# An antibody Fv against cold shock protein CspA

The target is cold shock protein CspA from Rhodobacterales. All structures and binding outcomes described here are computational predictions, not experimental measurements.

Target sequence: MPSGTVKWFNTTKGYGFIEPDEGGKDVFVHISQVERSGLTGLSDNMKVGYELTEGRDGRQMAGDIRPL

Starting VH and VL sequences: VH: QVQLVQSGSEVKKPGASVTVSCKASGYIFTDYYIHWVRQAPGQGLEWIGWIIPDYDVANYGQKFEDRVSMTRETSISTAYMELRSLRSDDTAVYYCLTTSRRSRDFEAYWGQGTLVTVSS VL: DIQMTQSPSTLSASVGDRVTITCRASQTVYSYLAWYQQKPGKAPNILIYKASNLHNGVPARFSGGGSGTEFTLTISGLQPDDFATYYCQQDKSPYYTFGQGTKVEIK

Computed backbone of the complex, before any changes:
């Protein structure tokens, strides 16, 4: 079950990154996935659960984002 | 072994543009941020911006936002920085800097620097 | 933008000394802070990442500490190779910033 900490999220630019608890490459998160998760944005240092998903261009990003 | 090799020094007149290139080897080009950082003579380090090669997303310092463009050509692992409307106070050594996109296992590697001199 | 302020700006020391450089952030960067060493005419090299993690190949006499807004770089038993300028840098924000630098000189 993937989880991590929001490093930063810029609502104006519409994206940010999550530092995974398990390590590895920081996970890209787009505002469209945040909105699909029922959220208006993410706060810095916020703990979240998520799933890896693919965006329209085939690139991996966080989806199903849940505050922990 | 990680290497960042930058293009050669440039002499420009005020109002011109310059493009500096940075060719990377020894790592997965798309797993890193590519930053540009400059250092004027006798001064500290000044961050200009970064690009994330696989997302083609760039972020620029406020001071540079309307004068800088950062691009890349992933097939040859090369990043480019264009600085437009040059002034004499843009005279500096320009470094490319690659940093890992892994906050827990952060890595950072610098190019050798490119001297850009802007004089009338 | 998160402003990074180093102190002192210049530090005179002798081989064998223990020296400490301080870096202060204008707002919390948590532990997203790196330290770099730069020698004249050369590109910088990373020493410390994530506030306290020693980068591979860096001598054990270097150590980093702190979190939030206050950070330190300590060199225990200064060597001739350590006379250089040191920079802190935060990577918490999408807009990276460097401290102004601390020059460590021979006393």
């Amino acid at each position: 079950m993937p989880s991590g900490t929001v490093k930063w999220f810029n609502t104006t630019k519409g994206y940010g990154f999550i530092e995974p608890d398990e390590g590895g490459k920081d996970v890209f998160v787009h505002i469209s996935q945040v909105e699909r998760s029922g959220l208006t944005g993410l706060s810095d240092n916020m703990k979240v659960g998520y799933e890896l998903t693919e965006g329209r261009d085939g690139r991996q990003m966080a989806g199903d984002i849940r505050p922990l | 072994q990680v290497q960042l090799v930058q293009s050669g020094s440039e002499v420009k007149k005020p109002g011109a543009s310059v493009t500096v290139s940075c060719k990377a080897s020894g790592y997965i080009f798309t797993d890193y941020y590519i930053h540009w950082v400059r250092q004027a003579p006798g001064q500290g380090l000044e961050w200009i911006g970064w690009i994330i090669p696989d997302y083609d997303v760039a972020n620029y310092g406020q001071k540079f936002e309307d004068r800088v463009s950062m691009t890349r050509e992933t097939s040859i692992s090369t990043a480019y920085m264009e600085l437009r409307s040059l002034r004499s106070d843009d005279t500096a050594v320009y470094y490319c800097l690659t940093t890992s996109r892994r906050s827990r296992d952060f890595e950072a590697y610098w190019g050798q620097g490119t001297l850009v001199t802007v004089s009338s | 933008d998160i402003q990074m302020t180093q102190s002192p700006s210049t530090l005179s020391a002798s081989v064998g000394d223990r020296v400490t450089i301080t870096c202060r952030a204008s707002q919390t960067v948590y532990s997203y802070l790196a330290w770099y060493q730069q020698k004249p005419g050369k590109a910088p090299n990373i020493l410390i990442y994530k506030a306290s993690n020693l980068h591979n190949g860096v001598p054990a006499r270097f150590s980093g500490g702190g979190s939030g807004t206050e950070f330190t770089l300590t060199i225990s038993g200064l060597q001739p190779d350590d006379f250089a300028t040191y920079y802190c840098q935060q990577d918490k924000s999408p807009y990276y910033t460097f401290g102004q630098g601390t020059k460590v000189e021979i006393k």

Residues are numbered sequentially along each chain. In the starting model, CDR-H2 covers the target's aromatic strand residues Trp8, Tyr15, Phe17 and Phe28. CDR-H3 runs along the target loop from Gly23 to Asp26, while VL meets target Lys7 and Glu19. Each mutant is compared with the parent sequence, the best design up to that point.

## Mutant 1

VL Tyr32→Phe removes the hydroxyl from a CDR-L1 ring that rests against target Lys7 and hydrogen-bonds to Glu19. The calculation disfavors it. Phe keeps the Lys7 contact but cannot make the hydrogen bond, and VH Ser103 loses its bonds to target Lys7 and Asp26. These polar losses probably explain the result.

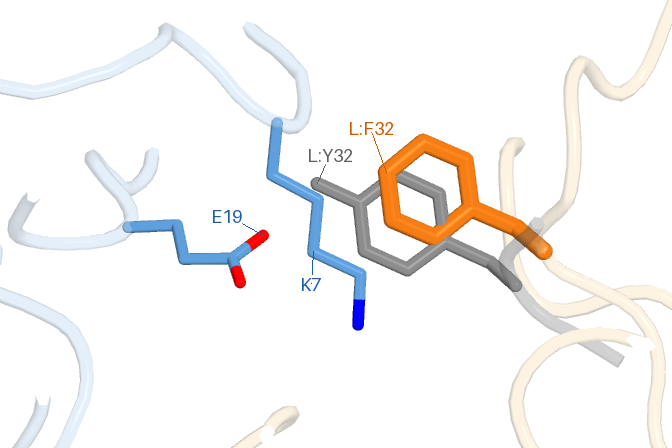
VL Tyr32→Phe beside target Lys7 and Glu19, with the old side chain gray, the new one orange and target residues blue. These views use one predicted model apiece and draw its polar contacts as dashes; a bond that most other predictions lack is treated as absent in the text.

## Mutant 2

VH Tyr55→Pro/Ser103→Arg is combined with VL Ser93→Leu/Tyr95→His. Tyr55 lies against target Phe28 and Arg59, Ser103 hydrogen-bonds to target Lys7 and Asp26, and the VL residues only graze the target. The set is strongly disfavored, with no reliable binding mode. Proline may distort CDR-H2, but no single cause can be identified.

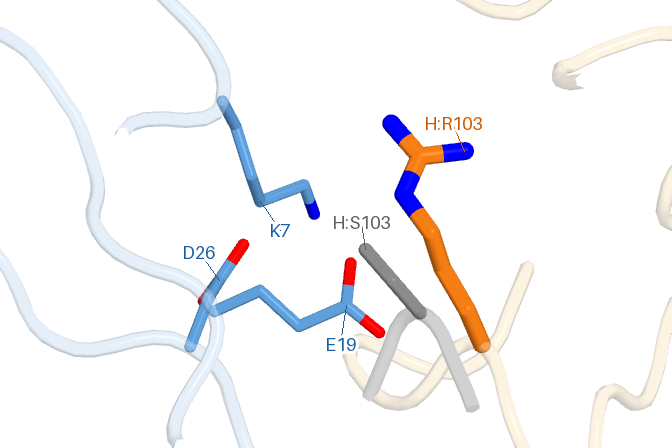
VH Ser103→Arg with target Lys7, Glu19 and Asp26.

## Mutant 3

In VH Tyr55→Trp/Asp56→Ala/Arg101→Lys/Arg102→Leu, the first pair sits by target Arg59 and the arginines line the loop around target Lys25. This mutant is disfavored. Its placement is too uncertain to show which contacts suffer.

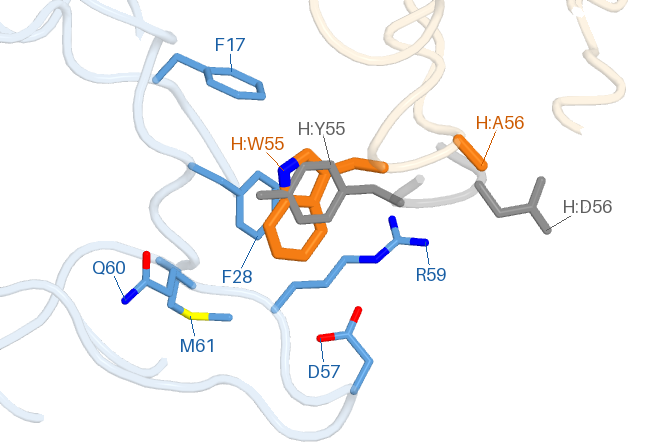
VH Tyr55→Trp/Asp56→Ala with target Phe17, Phe28, Asp57, Arg59, Gln60 and Met61.

## Mutant 4

VH Asp56→Gly removes a CDR-H2 side chain that just brushes target Arg59. The calculation disfavors the change. Gly remains marginal to the interface, and VH Ser103 loses a backbone hydrogen bond to target Asp26. Local contacts explain little, though extra loop flexibility or the lost negative charge could matter.

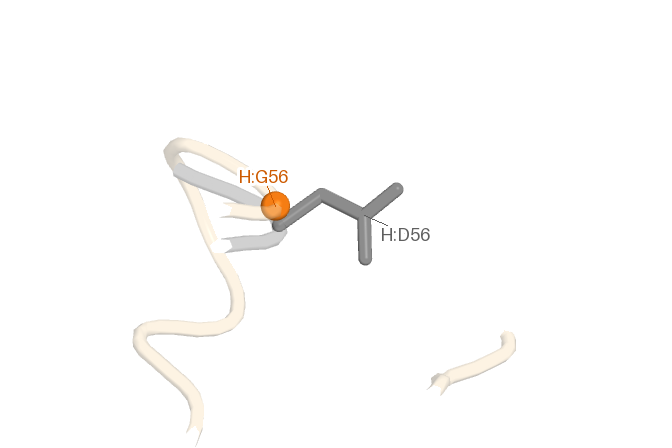
VH Asp56→Gly, with no target residue near enough to draw.

## Mutant 5

Here VH Asp31→Gly/Ser103→Asn accompanies VL Tyr32→Lys/Lys50→Arg. Asp31 forms a salt bridge with target Lys25, and the other three all contact target Glu19. The combination is heavily disfavored and cannot be placed with confidence. Reworking so much of the polar network at once may be responsible.

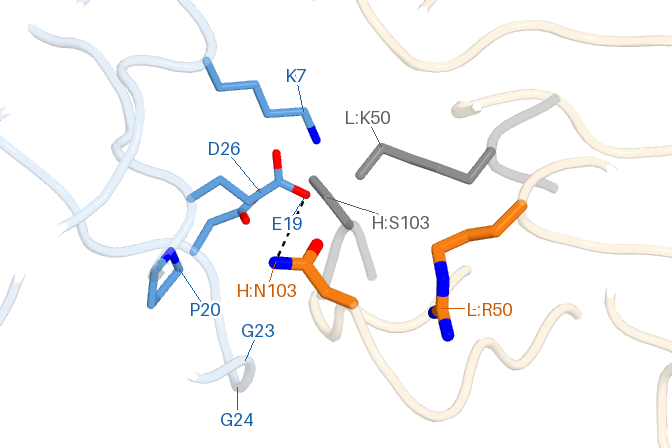
VH Ser103→Asn and VL Lys50→Arg with target Lys7, Glu19, Pro20, Gly23, Gly24 and Asp26.

## Mutant 6

VH Tyr33→Ile/Ser103→Trp comes with VL Tyr32→Arg. Tyr33 skims target Phe17, while the other two contact target Lys7 and Glu19. The calculation strongly disfavors this set and finds no dependable complex. Placing arginine near target Lys7 could be repulsive, although that effect is not isolated.

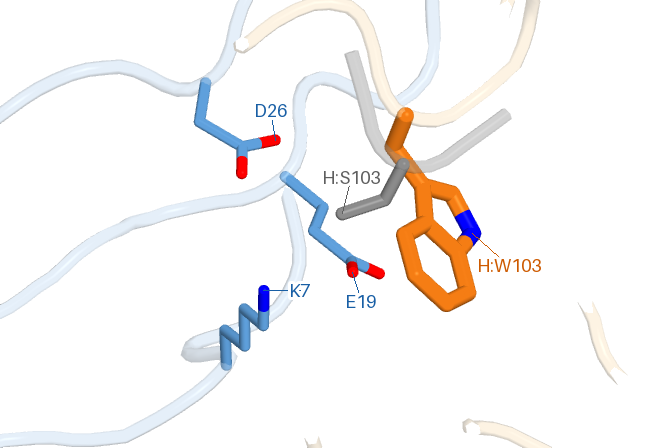
VH Ser103→Trp with target Lys7, Glu19 and Asp26.

## Mutant 7

VH Asp54→Gln/Tyr55→Gln is paired with VL Ser93→Thr, at the fringe of target Trp8. The Asp54 backbone hydrogen-bonds to target Arg59, and Tyr55 contacts Phe28, Arg59 and the Gln60 backbone. The mutant is disfavored by a wide margin, and its geometry is uncertain. Losing the ring against target Phe28 is a plausible contributor.

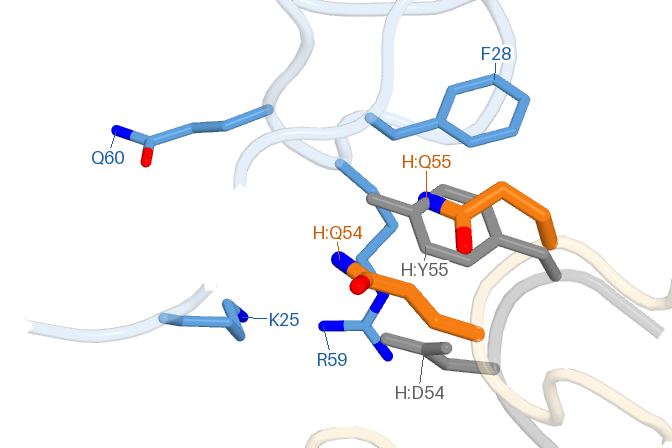
VH Asp54→Gln/Tyr55→Gln with target Lys25, Phe28, Arg59 and Gln60.

## Mutant 8

The mutations are VH Tyr55→His/Val57→Ala/Ser103→Tyr and VL Tyr32→Trp. Tyr55 and Val57 cover target Phe28 and Tyr15, respectively, and the other two flank target Lys7. Together they are strongly disfavored. No trustworthy arrangement emerges, so the mutations cannot be judged individually.

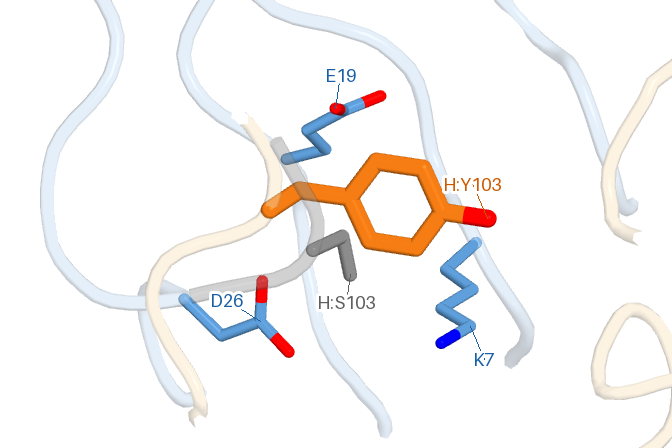
VH Ser103→Tyr with target Lys7, Glu19 and Asp26.

## Mutant 9

VH Val57→Ile/Arg102→Asn joins VL Tyr30→Arg/Tyr32→Phe. Val57 touches target Tyr15, Arg102 touches Gly24 and Lys25, Tyr30 touches Asn45, and Tyr32 contacts Lys7 and Glu19. The calculation favors this mutant, which becomes the parent sequence.

Ile57 reaches target Phe28 as well as Tyr15, and Asn102 keeps the Gly24 contact while removing a positive charge near Lys25. Arg30 forms a salt bridge with target Glu19, and Phe32 lies against Lys7 and Glu19. The new bridge may compensate for the hydroxyl whose removal was disfavored in mutant 1, but credit belongs to the group. VH Ser103 is left only loosely engaged.

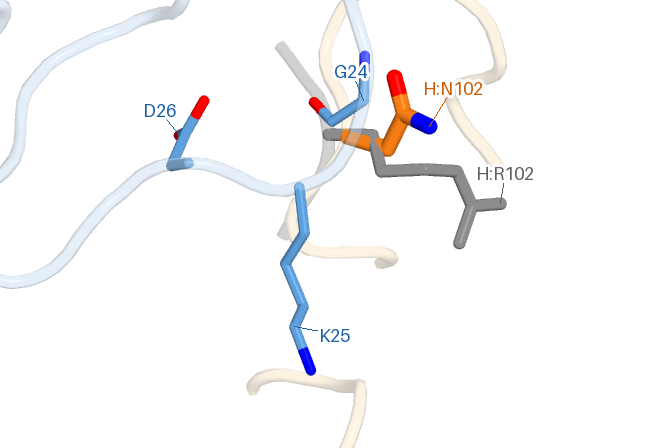
VH Arg102→Asn with target Gly24, Lys25 and Asp26.

## Mutant 10

VH Trp50→Arg/Asp54→Tyr is combined with VL Arg30→His/Pro94→Phe. Trp50 and Pro94 both contact target Trp8, Asp54 now grazes Arg59, and Arg30 pairs with Glu19. The result is disfavored.

Phe94 spreads across target Trp8, Asn10, Lys13 and Tyr15, and Tyr54 engages Arg59. However, Arg50 scarcely reaches Trp8, and His30 turns to Asn45. The added contacts apparently cannot repay the lost aromatic packing and salt bridge.

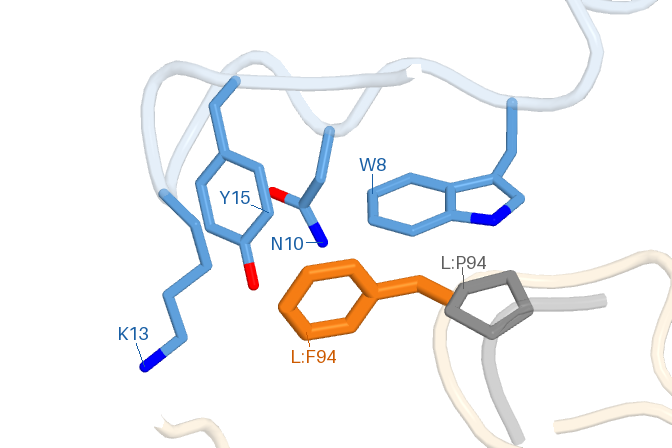
VL Pro94→Phe with target Trp8, Asn10, Lys13 and Tyr15.

## Mutant 11

VH Tyr55→Lys/Asn102→Asp/Arg104→Gly changes Tyr55, which contacts target Phe28, Arg59 and Gln60, and two CDR-H3 residues along the target's Asp21–Gly24 loop. The calculation strongly disfavors it.

Lys55 retains Phe28 and gains a salt bridge to target Asp57, but gives up Arg59 and Gln60. Asp102 still touches Gly24, while Gly104 lacks the side chain that hydrogen-bonded to the target backbone. Weakening both loops probably outweighs the new charge pair.

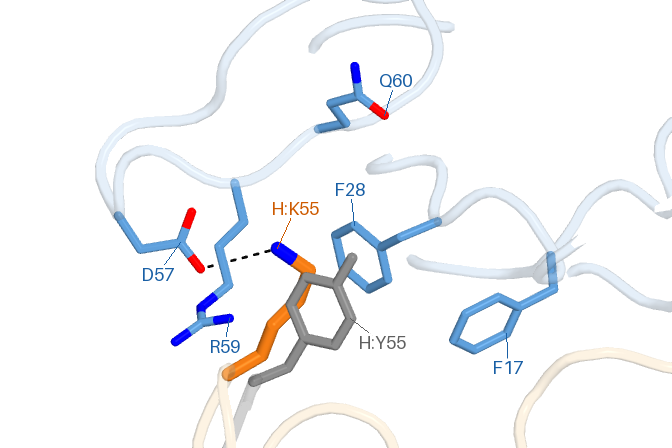
VH Tyr55→Lys with target Phe17, Phe28, Asp57, Arg59 and Gln60.

## Mutant 12

VH Tyr32→His/Ile57→Val comes with VL Arg30→Tyr. VH Tyr32 has no persistent target contact, Ile57 spans target Tyr15 and Phe28, and Arg30 pairs with Glu19. This combination is disfavored. His32 stays unengaged, Val57 loses Phe28, and Tyr30 returns to Asn45. That suggests Ile57, Arg30 or both contributed in mutant 9.

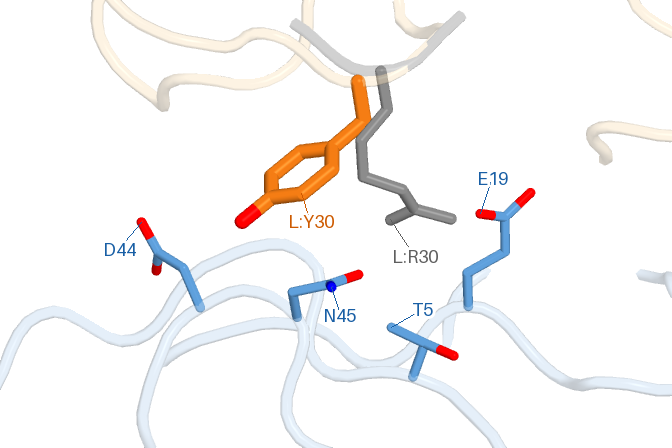
VL Arg30→Tyr with target Thr5, Glu19, Asp44 and Asn45.

## Mutant 13

VH Ser103→Tyr is made with VL Phe32→Leu/Tyr95→Leu. Ser103 lightly contacts target Glu19 and Asp26, Phe32 covers Lys7 and Glu19, and Tyr95 skirts Asn10 and Lys13. The calculation disfavors the trio.

Tyr103 hydrogen-bonds to target Lys7 and, through its backbone, to Gly24. Leu32 loses Glu19, Leu95 has no lasting contact, and the salt bridge from VL Asp91 to target Lys7 disappears. The losses seem to exceed the gains.

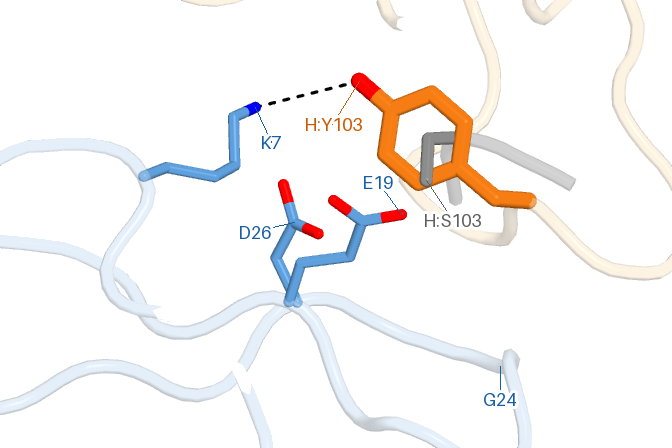
VH Ser103→Tyr with target Lys7, Glu19, Gly24 and Asp26.

## Mutant 14

VH Ser103→Tyr alone replaces the serine loosely touching target Glu19 and Asp26. It is favored and carried into the parent sequence.

Tyr103 again hydrogen-bonds to target Lys7 and Gly24, and also rests against Asp26. Its CDR-H3 neighbors gain contacts along the same loop, so tyrosine probably improves the fit there. The VL Asp91 salt bridge is lost here too, which points to one or both VL leucines as the liability in mutant 13.

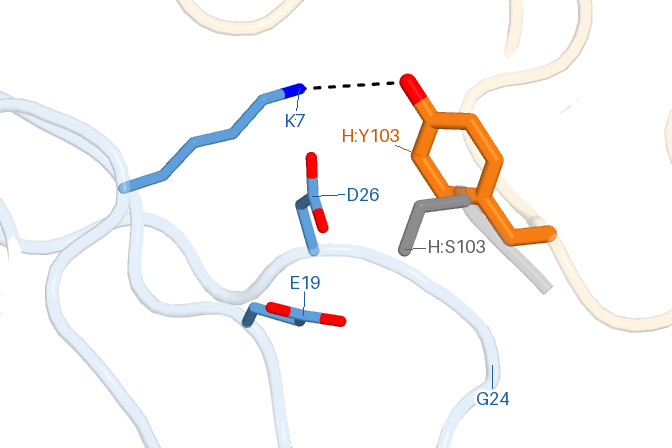
The single mutation VH Ser103→Tyr with target Lys7, Glu19, Gly24 and Asp26.

## Mutant 15

VH Asn59→Leu replaces a CDR-H2 residue that hydrogen-bonds to target Lys13. The calculation is essentially indifferent, and Asn stays. Leu only brushes target Lys13 and Tyr15, but VH Glu65 gains a salt bridge to Lys13, perhaps offsetting the lost bond.

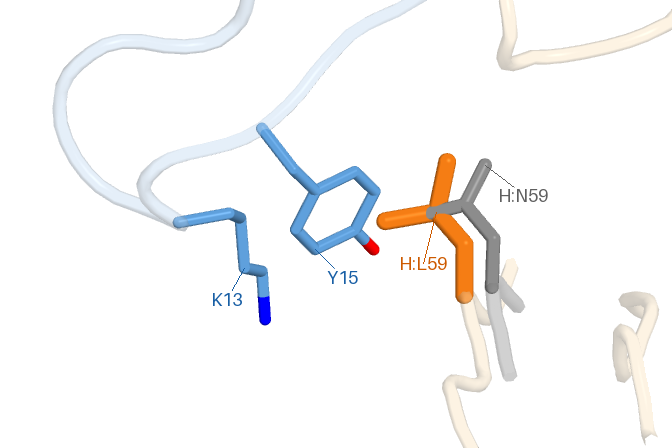
VH Asn59→Leu with target Lys13 and Tyr15.

## Mutant 16

In VH Asp31→Glu/Tyr33→Phe/Ile52→Leu, Asp31 pairs with target Lys25, Tyr33 skims Phe17, and Ile52 sits against that same ring. The set is favored and becomes the parent sequence.

Glu31 gives up the salt bridge, but Phe33, Leu52 and the neighboring Ile57 now all contact target Phe17. The VH Ala58 backbone also gains a hydrogen bond to target Tyr15. Better nonpolar packing is the likely benefit, though no mutation is tested separately.

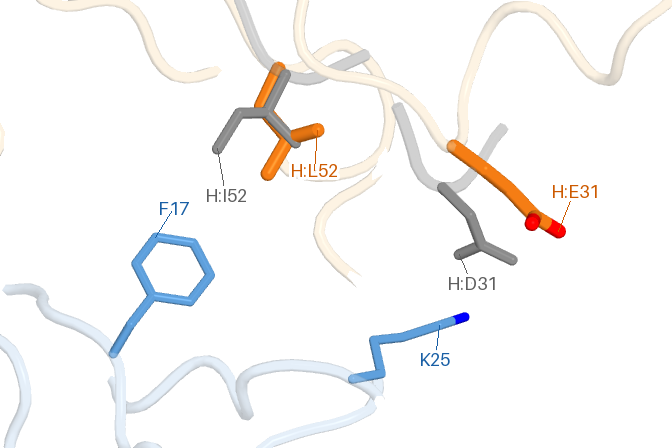
VH Asp31→Glu/Ile52→Leu with target Phe17 and Lys25.

## The resulting design

Mutant 16 is the best overall. The calculation strongly favors it over the start and models its interface with confidence. It carries VH Asp31→Glu/Tyr33→Phe/Ile52→Leu/Val57→Ile/Arg102→Asn/Ser103→Tyr and VL Tyr30→Arg/Tyr32→Phe.

Final VH and VL sequences: VH: QVQLVQSGSEVKKPGASVTVSCKASGYIFTEYFIHWVRQAPGQGLEWIGWILPDYDIANYGQKFEDRVSMTRETSISTAYMELRSLRSDDTAVYYCLTTSRNYRDFEAYWGQGTLVTVSS VL: DIQMTQSPSTLSASVGDRVTITCRASQTVRSFLAWYQQKPGKAPNILIYKASNLHNGVPARFSGGGSGTEFTLTISGLQPDDFATYYCQQDKSPYYTFGQGTKVEIK

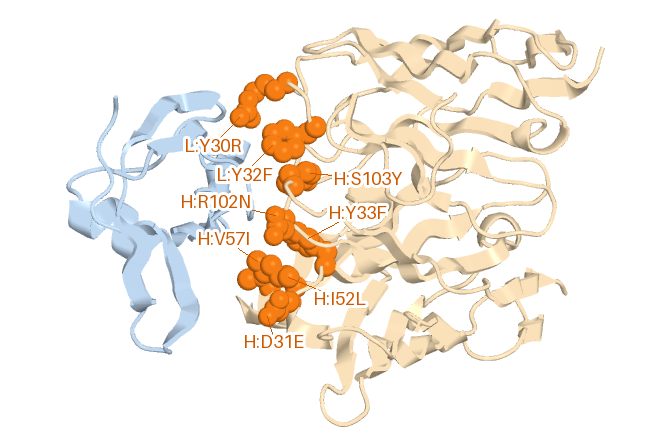
The final complex, with the target pale blue, the binder pale orange and side chains that differ from the start as orange spheres.

## What this target wants

The predictions favor nonpolar cover for the target's aromatic face: VH Trp50 and VL Pro94 at Trp8, VH Phe33 and Leu52 at Phe17, and VH Ile57 across Tyr15, Phe17 and Phe28. VH Tyr55 adds a ring against target Phe28 and Arg59, plus a hydrogen bond to the Gln60 backbone.

Around the charged patch, they favor positive side chains at VL Arg30 and Lys50 for target Glu19, with VL Phe32 alongside and VH Tyr103 bonding to target Lys7. VH Arg101 and Arg104 hold the target's Glu22–Asp26 loop through hydrogen bonds to its backbone.

The predictions argue against glycine at VH 56 and against removing the VL Tyr32 hydroxyl on its own from the starting design. Every mutant replacing VH Trp50, Tyr55 or Arg104, or VL Arg30, is also disfavored, although each carries other mutations. Extra contacts are no guarantee of better predicted binding when they come at the expense of these positions.